# Side-chain replacements in an antibody Fv directed at a pyruvate kinase domain

Target, a pyruvate kinase alpha/beta domain-containing protein from Gammaproteobacteria: AANHLEGVKAIICLTESGDTPRLMSRIRSHLPIYAFSRHPRTQSRVALFRGVNPIPFDSERIPESELNARAVKELVQRHLVAEGDLVLITKGAGNAQGGTDTLRIVRVGDVVH

Starting Fv, numbered sequentially along each chain: VH: EVQLLESGGGLVQPGGSLRLSCAASGFTISSYIMTWVRQAPGKGLEWVSSIFDPLGLTYYADSVKGRFTISRDNSKNTLYLQMNSLRAEDTAVYYCAKAIFISDGGAVIDLWGRGTLVTVSS VL: DIQMTQSPSSLSASVGDRVTITCRASQSISDFLNWYQQKPGKAPKLLIYAASKLQSGVPSRFSGSGSGTDFTLTISSLQPEDFATYYCQQSVDLRLTFGQGTKLEIK

Folding the sequences together gives this model.
């Protein structure tokens, strides 16, 4: 599993419910998953999932266009990723409705949109 | 040997259905980004759909959303594209492809199948 | 979705010419852009990844540049085997959107 995500250092999940981090915790990978949520209840729930690290994140006060950049900045500030690292950012609940899951690839140190 | 082999193409009437298969050998599809890319005769490449099994993610081009479904059977190491409600504009060679994450780059397609022709015609 | 626009759609050139093909993304994709070469009847082949990094086995006459929204593929001295169709492709997400292609023909 780690070999198949070779070159990726971390996964950021921007989540409301915790469903995406829960599904990802079932992947046999040593890749850390950082679940960014504004809800203390979600933060508490995802802390129980294997390899999932909750990060409090006041997404209501952050413009949508800045969410990815701010999430990456938070990991850098916590010394969890370094410049040059490849990070995956995913958002959504895994639903076919108008809130489709997204994934974006980011290199730490690059301008993040 | 590492390869992808598509099958299931053919002639079908508008409104019909086909299921494409892509058999992979030499690597495990569940660990990679697997994708379908199509090319209409004399036209350019068009991304159709991707599945990234480790994260449980699937994506579809707007032109096929609601009509096509990407899936896989990991026990057979086979990727599928179920195509419903086919239209004339779906006529194309359909390529199965594998993409990887490269540490000093991003996602790249590093392996293509030979393609299988789908013709949607009355 | 991210749209990728290539220019020109076709180009005639002679062996030995310097050729430049451009690609524009509808929004910033950083350097997550790949270039592929496709010859008739064949599947595409990766040439360049991350905008400027040459894939193993690809001749050094191929080079790429750009970041953000504007990207360029350059062939410094065209060889007979380079007559093909070239595609850019964004890889900032898993939608892997291609440009329309540029057909490079013998003049």
């Amino acid at each position: 599993a780690a070999n198949h995500l070779e070159g990726v250092k971390a996964i950021i999940c921007l989540t409301e419910s915790g469903d995406t981090p829960r599904l990802m915790s079932r992947i046999r990978s040593h890749l850390p998953i950082y679940a960014f949520s504004r809800h203390p209840r979600t933060q508490s729930r995802v802390a129980l999932f294997r390899g999932v690290n909750p990060i409090p994140f006041d997404s209501e006060r952050i413009p949508e266009s800045e969410l990815n950049a701010r999430a990456v900045k938070e990991l850098v500030q916590r010394h969890l990723v370094a410049e040059g690292d490849l990070v995956l950012i995913t958002k959504g609940a895994g639903n076919a409705q108008g809130g489709t899951d997204t994934l974006r690839i980011v290199r730490v140190g690059d301008v993040v949109h | 040997e590492v390869q992808l082999l598509e099958s299931g193409g053919g002639l079908v009437q508008p409104g019909g259905s086909l299921r494409l298969s892509c058999a992979a050998s030499g690597f495990t599809i569940s660990s990679y980004i697997m994708t379908w890319v199509r090319q209409a005769p004399g036209k350019g490449l068009e991304w159709v759909s991707s599945i990234f099994d480790p994260l449980g993610l699937t994506y579809y081009a707007d032109s096929v959303k609601g009509r096509f479904t990407i899936s896989r059977d990991n026990s057979k190491n086979t990727l599928y594209l179920q195509m419903n409600s086919l239209r004339a504009e779906d006529t194309a060679v359909y390529y199965c492809a594998k993409a990887i994450f490269i540490s000093d780059g991003g996602a790249v397609i590093d392996l293509w199948g030979r393609g299988t022709l789908v013709t949607v015609s009355s | 979705d991210i749209q990728m626009t290539q220019s020109p759609s076709s180009l005639s050139a002679s062996v030995g010419d310097r050729v430049t093909i451009t690609c524009r993304a509808s929004q910033s994709i950083s350097d997550f852009l790949n270039w592929y070469q496709q010859k008739p009847g064949k599947a595409p082949k990766l040439l360049i990844y991350a905008a400027s990094k040459l894939q193993s086995g690809v001749p050094s006459r191929f080079s790429g540049s750009g970041s953000g929204t504007d990207f360029t593929l350059t062939i410094s001295s065209l060889q007979p085997e380079d007559f093909a169709t070239y595609y850019c492709q964004q890889s900032v997400d898993l939608r892997l959107t291609f440009g329309q292609g540029t057909k490079l023909e013998i003049k």

All structures and outcomes here are computed predictions, and none was measured in a laboratory.

## Step 1: VH F52Y + P54D

VH F52Y + P54D underperformed severely in silico. In CDR-H2, Phe52 had rested against target Leu5, and Pro54 against target Ile27. The variant could not be placed reliably, perhaps because a hydroxyl and a carboxylate are costly to bury against aliphatic side chains.

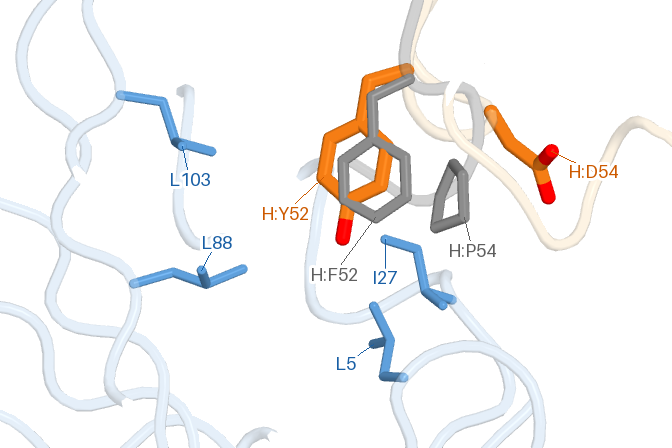
VH F52Y + P54D is overlaid on the parent pose near target Leu5 and Ile27, with old side chains gray, new ones orange and target residues blue. The close-ups each come from a single predicted structure, whose polar contacts are dashed; some don't hold up in repeat predictions, and the text doesn't count them.

## Step 2: VH L57N + Y59V

VH L57N + Y59V also underperformed. Asn57 kept its contact with target Leu103 and hydrogen-bonded to Thr90. Valine, however, could not reproduce the hydrogen bond from Tyr59 to the Leu103 backbone, and only grazed target Asp101. The pose shifted, and VL Ser28 lost its hydrogen bonds to target Arg104 and His113.

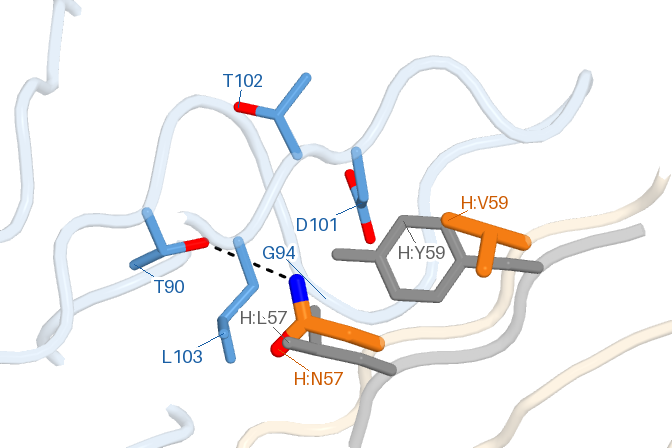
VH L57N + Y59V is shown with target Thr90, Asp101 and Leu103.

## Step 3: VH F52Y + P54I

With VH F52Y + P54I, the Fv underperformed the parent sequence. Tyr52 still met target Leu5, and Ile54 touched His4 as well as Ile27, but the pose moved and CDR-H3 lost contacts with target Val8 and Arg107. The setback was smaller than in step 1, suggesting that, alongside Tyr52, position 54 tolerated a hydrocarbon better than a charge.

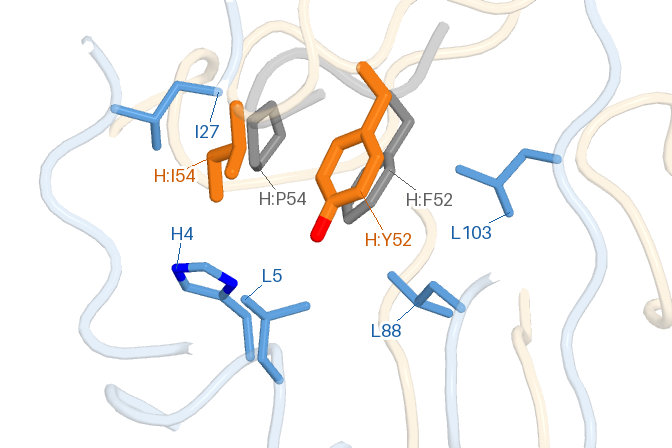
VH F52Y + P54I appears beside target His4, Leu5 and Ile27.

## Step 4: VL F32Y

The single replacement VL F32Y underperformed by a wide margin. In CDR-L1, Phe32 had lain against target Leu86, Ile105, Val106 and Arg107, whereas tyrosine yielded no dependable binding mode. The added hydroxyl may have lacked room or a partner on this largely nonpolar patch.

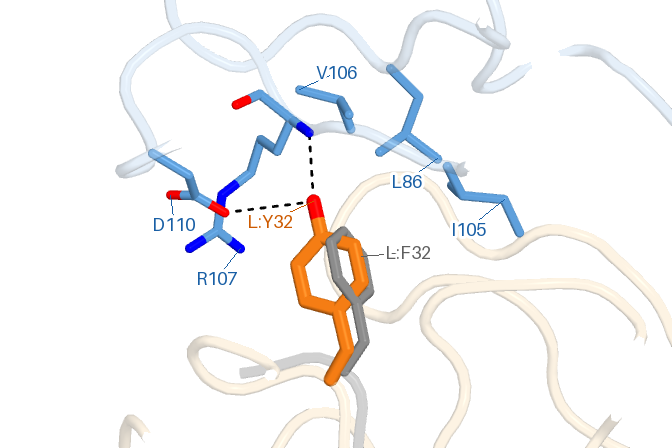
VL F32Y is drawn with target Leu86, Ile105, Val106 and Arg107.

## Step 5: VL D93E

VL D93E outperformed in silico and became the parent sequence. Asp93 of CDR-L3 had only brushed target Leu103, while the longer glutamate lay along Arg104 and formed a salt bridge with it. As the pose adjusted, VL Gln27 engaged target Arg104 and His113, although some VH contacts with Val8, Ile27 and Leu103 lapsed. Better pairing with the arginine plausibly explained the gain.

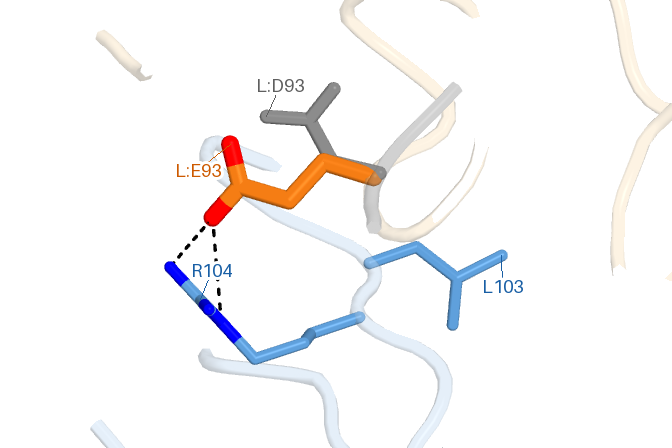
VL D93E is shown next to target Leu103 and Arg104.

## Step 6: VH A107M

VH A107M performed about level with the parent sequence and was not kept. Neither alanine nor methionine at this CDR-H3 position touched the target consistently, so the extra nonpolar surface apparently went unused.

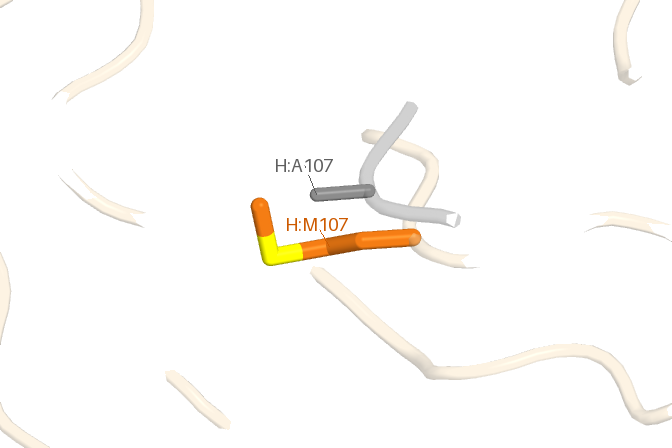
VH A107M is shown with no target residue near enough to draw.

## Step 7: VH S31V + F101Y

The combination VH S31V + F101Y underperformed. In CDR-H1, a backbone hydrogen bond from Ser31 to target His4 gave way to simple packing by valine. In CDR-H3, Tyr101 retained target His4, Leu5 and Ile105 but exchanged Leu88 for Val8. Either the lost bond or a hydroxyl among aliphatic residues could have been responsible.

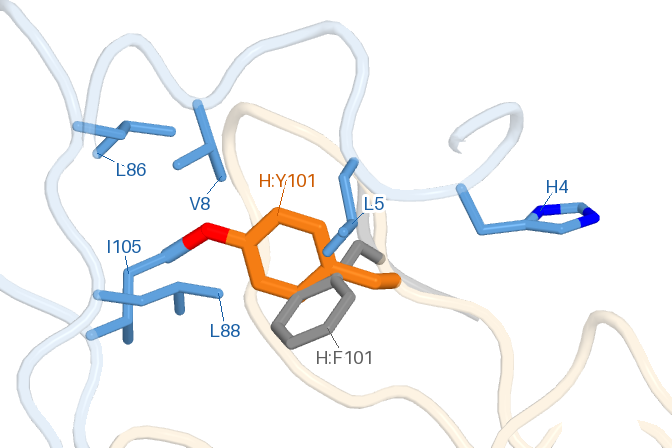
VH F101Y is pictured among target Leu5, Val8, Leu88 and Ile105.

## Step 8: VH D104T

VH D104T made little difference, and the parent sequence stood. Asp104 of CDR-H3 had only skimmed target Arg107, and threonine skimmed Arg107 and Leu86. With no salt bridge to lose, the charge seemed dispensable.

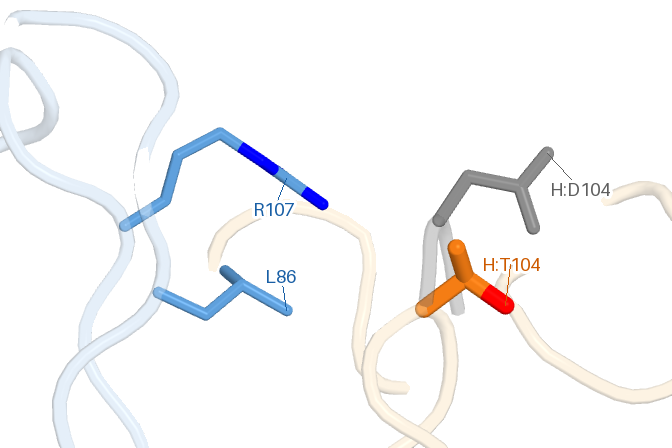
VH D104T appears near target Leu86 and Arg107.

## Step 9: VL V92I + R95P

VL V92I + R95P outperformed the parent sequence, and both CDR-L3 replacements were carried forward. Ile92 preserved the main-chain hydrogen bond and packing with target Ile105 and also reached Arg104. Arg95 had made marginal contact with target Asp101, whereas proline settled against Thr100.

VH Leu57 gained the target's helical Thr20, Leu23 and Met24, while CDR-L1 lost its interactions with Arg107 and Asp110, including a salt bridge. Improved packing may have outweighed these losses, though neither replacement was tested alone.

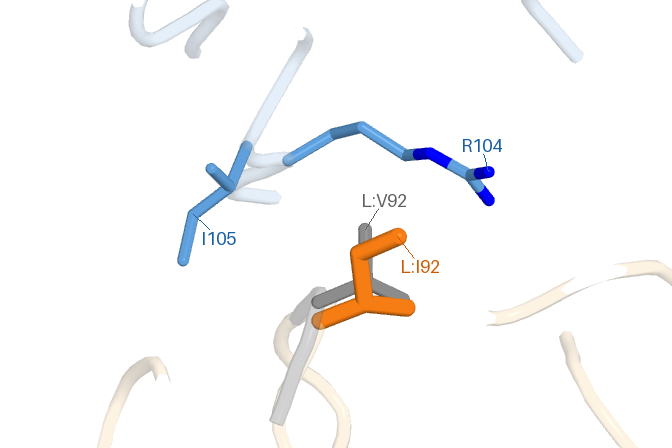
VL V92I is shown against target Arg104 and Ile105.

## Step 10: VH F52L

VH F52L sharply underperformed in silico. The phenyl ring had spanned target Leu5 and Leu103, but leucine made only glancing contact with His4 and Leu103. Neighbors shifted too, and VH Tyr59 lost a hydrogen bond to target Thr90. Hydrophobicity alone appeared insufficient here without the ring's size and shape.

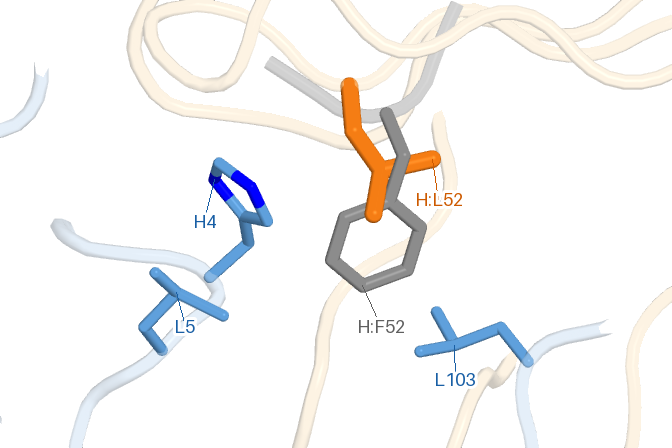
VH F52L is drawn with target His4, Leu5 and Leu103.

## Step 11: VH F101K + VL Q27V

VH F101K + VL Q27V heavily underperformed the parent sequence. Phe101 had nestled among target Leu5, Val8, Leu86, Leu88 and Ile105. In the variant the Fv docked differently, with Lys101 against target Leu48, Phe49 and Arg50. Val27 kept neither the glutamine's hydrogen bond to target Arg104 nor its contact with His113. A charge probably suited the original hydrophobic cluster poorly, although both replacements could have contributed.

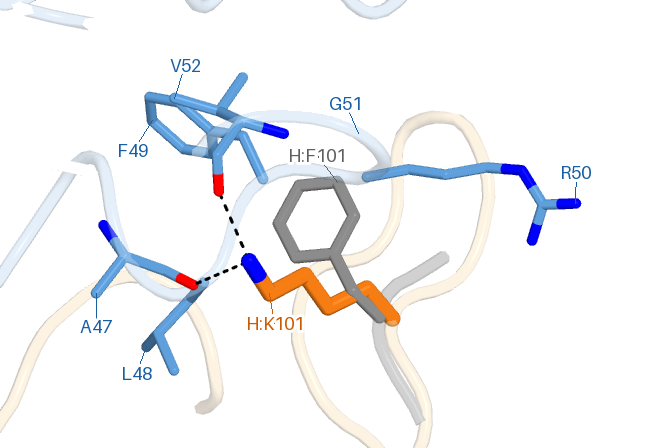
VH F101K is shown near target Leu48, Phe49 and Arg50, with the parent Fv overlaid on the new pose.

## Step 12: VH L57F + F101Y

VH L57F + F101Y likewise underperformed greatly. Leu57 had fitted against target Thr20, Leu23 and Met24, but in a different pose Phe57 met Asn53, Ile55 and Leu80. Residue 101 again left its cluster for target Leu48, Phe49 and Arg50. Because Tyr101 had stayed in the original site in step 7, bulk at position 57 may have encouraged the move, though the parent sequences differed.

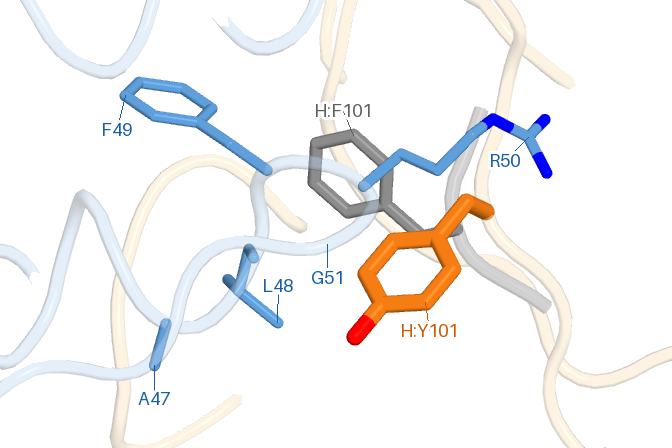
VH F101Y appears beside target Leu48, Phe49 and Arg50, with the parent Fv superposed on the new pose.

## Step 13: VH S31K + A107M

VH S31K + A107M outperformed in silico, giving a new parent sequence. Residue 31 traded a faint contact with target Ala2 for one with His4. Met107 now lightly touched target Leu103 and Ile105, which alanine had not, and VH Ser103 gained a backbone hydrogen bond to target Arg107. These small changes did not clearly explain the gain, and A107M alone had been neutral in an earlier background.

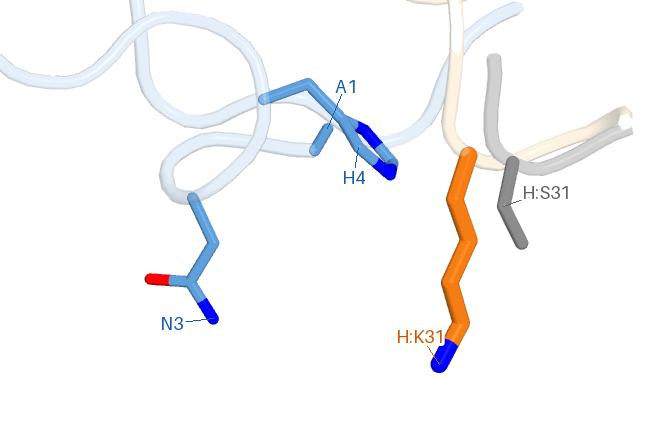
VH S31K is shown near target Ala1, Asn3 and His4.

## Step 14: VH M107I + VL E93D

VH M107I + VL E93D roughly matched the parent sequence and was not adopted. Isoleucine grazed target Leu103 and Ile105 as methionine had. Asp93 maintained the salt bridge to target Arg104, although VL Gln27 lost its hydrogen bond there. The extra reach gained in step 5 therefore seemed unnecessary in this background.

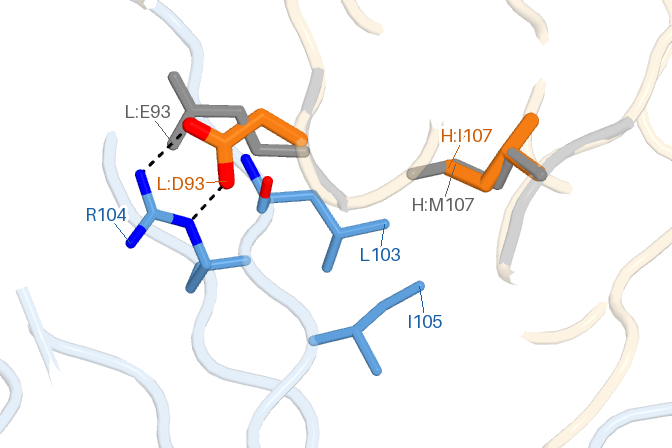
VH M107I + VL E93D is drawn with target Leu103, Arg104 and Ile105.

## The resulting design and the target's preferences

The best design, from step 13, carried VH S31K + A107M and VL V92I + D93E + R95P. It far outperformed the starting Fv in silico, with a confidently predicted interface.

Final sequence: VH: EVQLLESGGGLVQPGGSLRLSCAASGFTISKYIMTWVRQAPGKGLEWVSSIFDPLGLTYYADSVKGRFTISRDNSKNTLYLQMNSLRAEDTAVYYCAKAIFISDGGMVIDLWGRGTLVTVSS VL: DIQMTQSPSSLSASVGDRVTITCRASQSISDFLNWYQQKPGKAPKLLIYAASKLQSGVPSRFSGSGSGTDFTLTISSLQPEDFATYYCQQSIELPLTFGQGTKLEIK

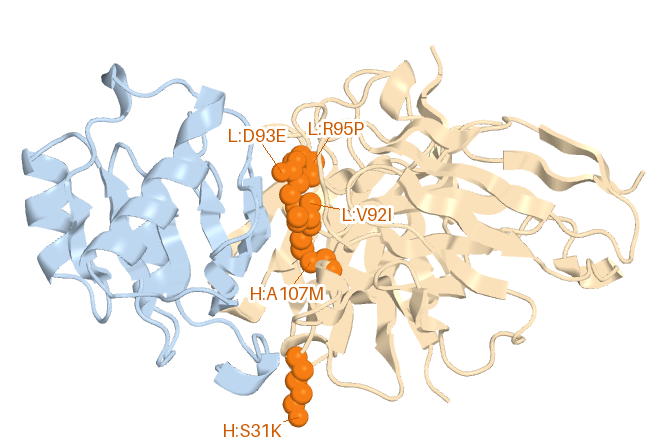
The whole final complex is shown with the target pale blue, the Fv pale orange and the side chains that differ from the start as orange spheres.

The predictions favored a hydrophobic center, with VH Phe101 among target Leu5, Val8, Leu86, Leu88 and Ile105, VH Phe52 across Leu5 and Leu103, and VL Phe32 on Ile105. Aliphatic VH Leu55 and Leu57 covered the helix around target Met24, while VH Tyr59 combined ring packing with a hydrogen bond to target Thr90.

Polar interactions completed the modelled interface. VL Ile92 and Leu94 paired through their backbones with target Ile105 and Leu103. Target Arg104 was best served by an acid at VL 93, supported by VL Gln27, and VH framework residues Tyr60, Asp62 and Lys65 engaged the loop around target Thr100 and Asp101.

VH 104 and 107 appeared permissive. The predictions argued against tyrosine at VL 32 and leucine at VH 52. On evidence from paired replacements only, they also disfavored hydroxyls or charges at VH 52, 54 and 101, a polar or aromatic residue at VH 57, and loss of VH Tyr59.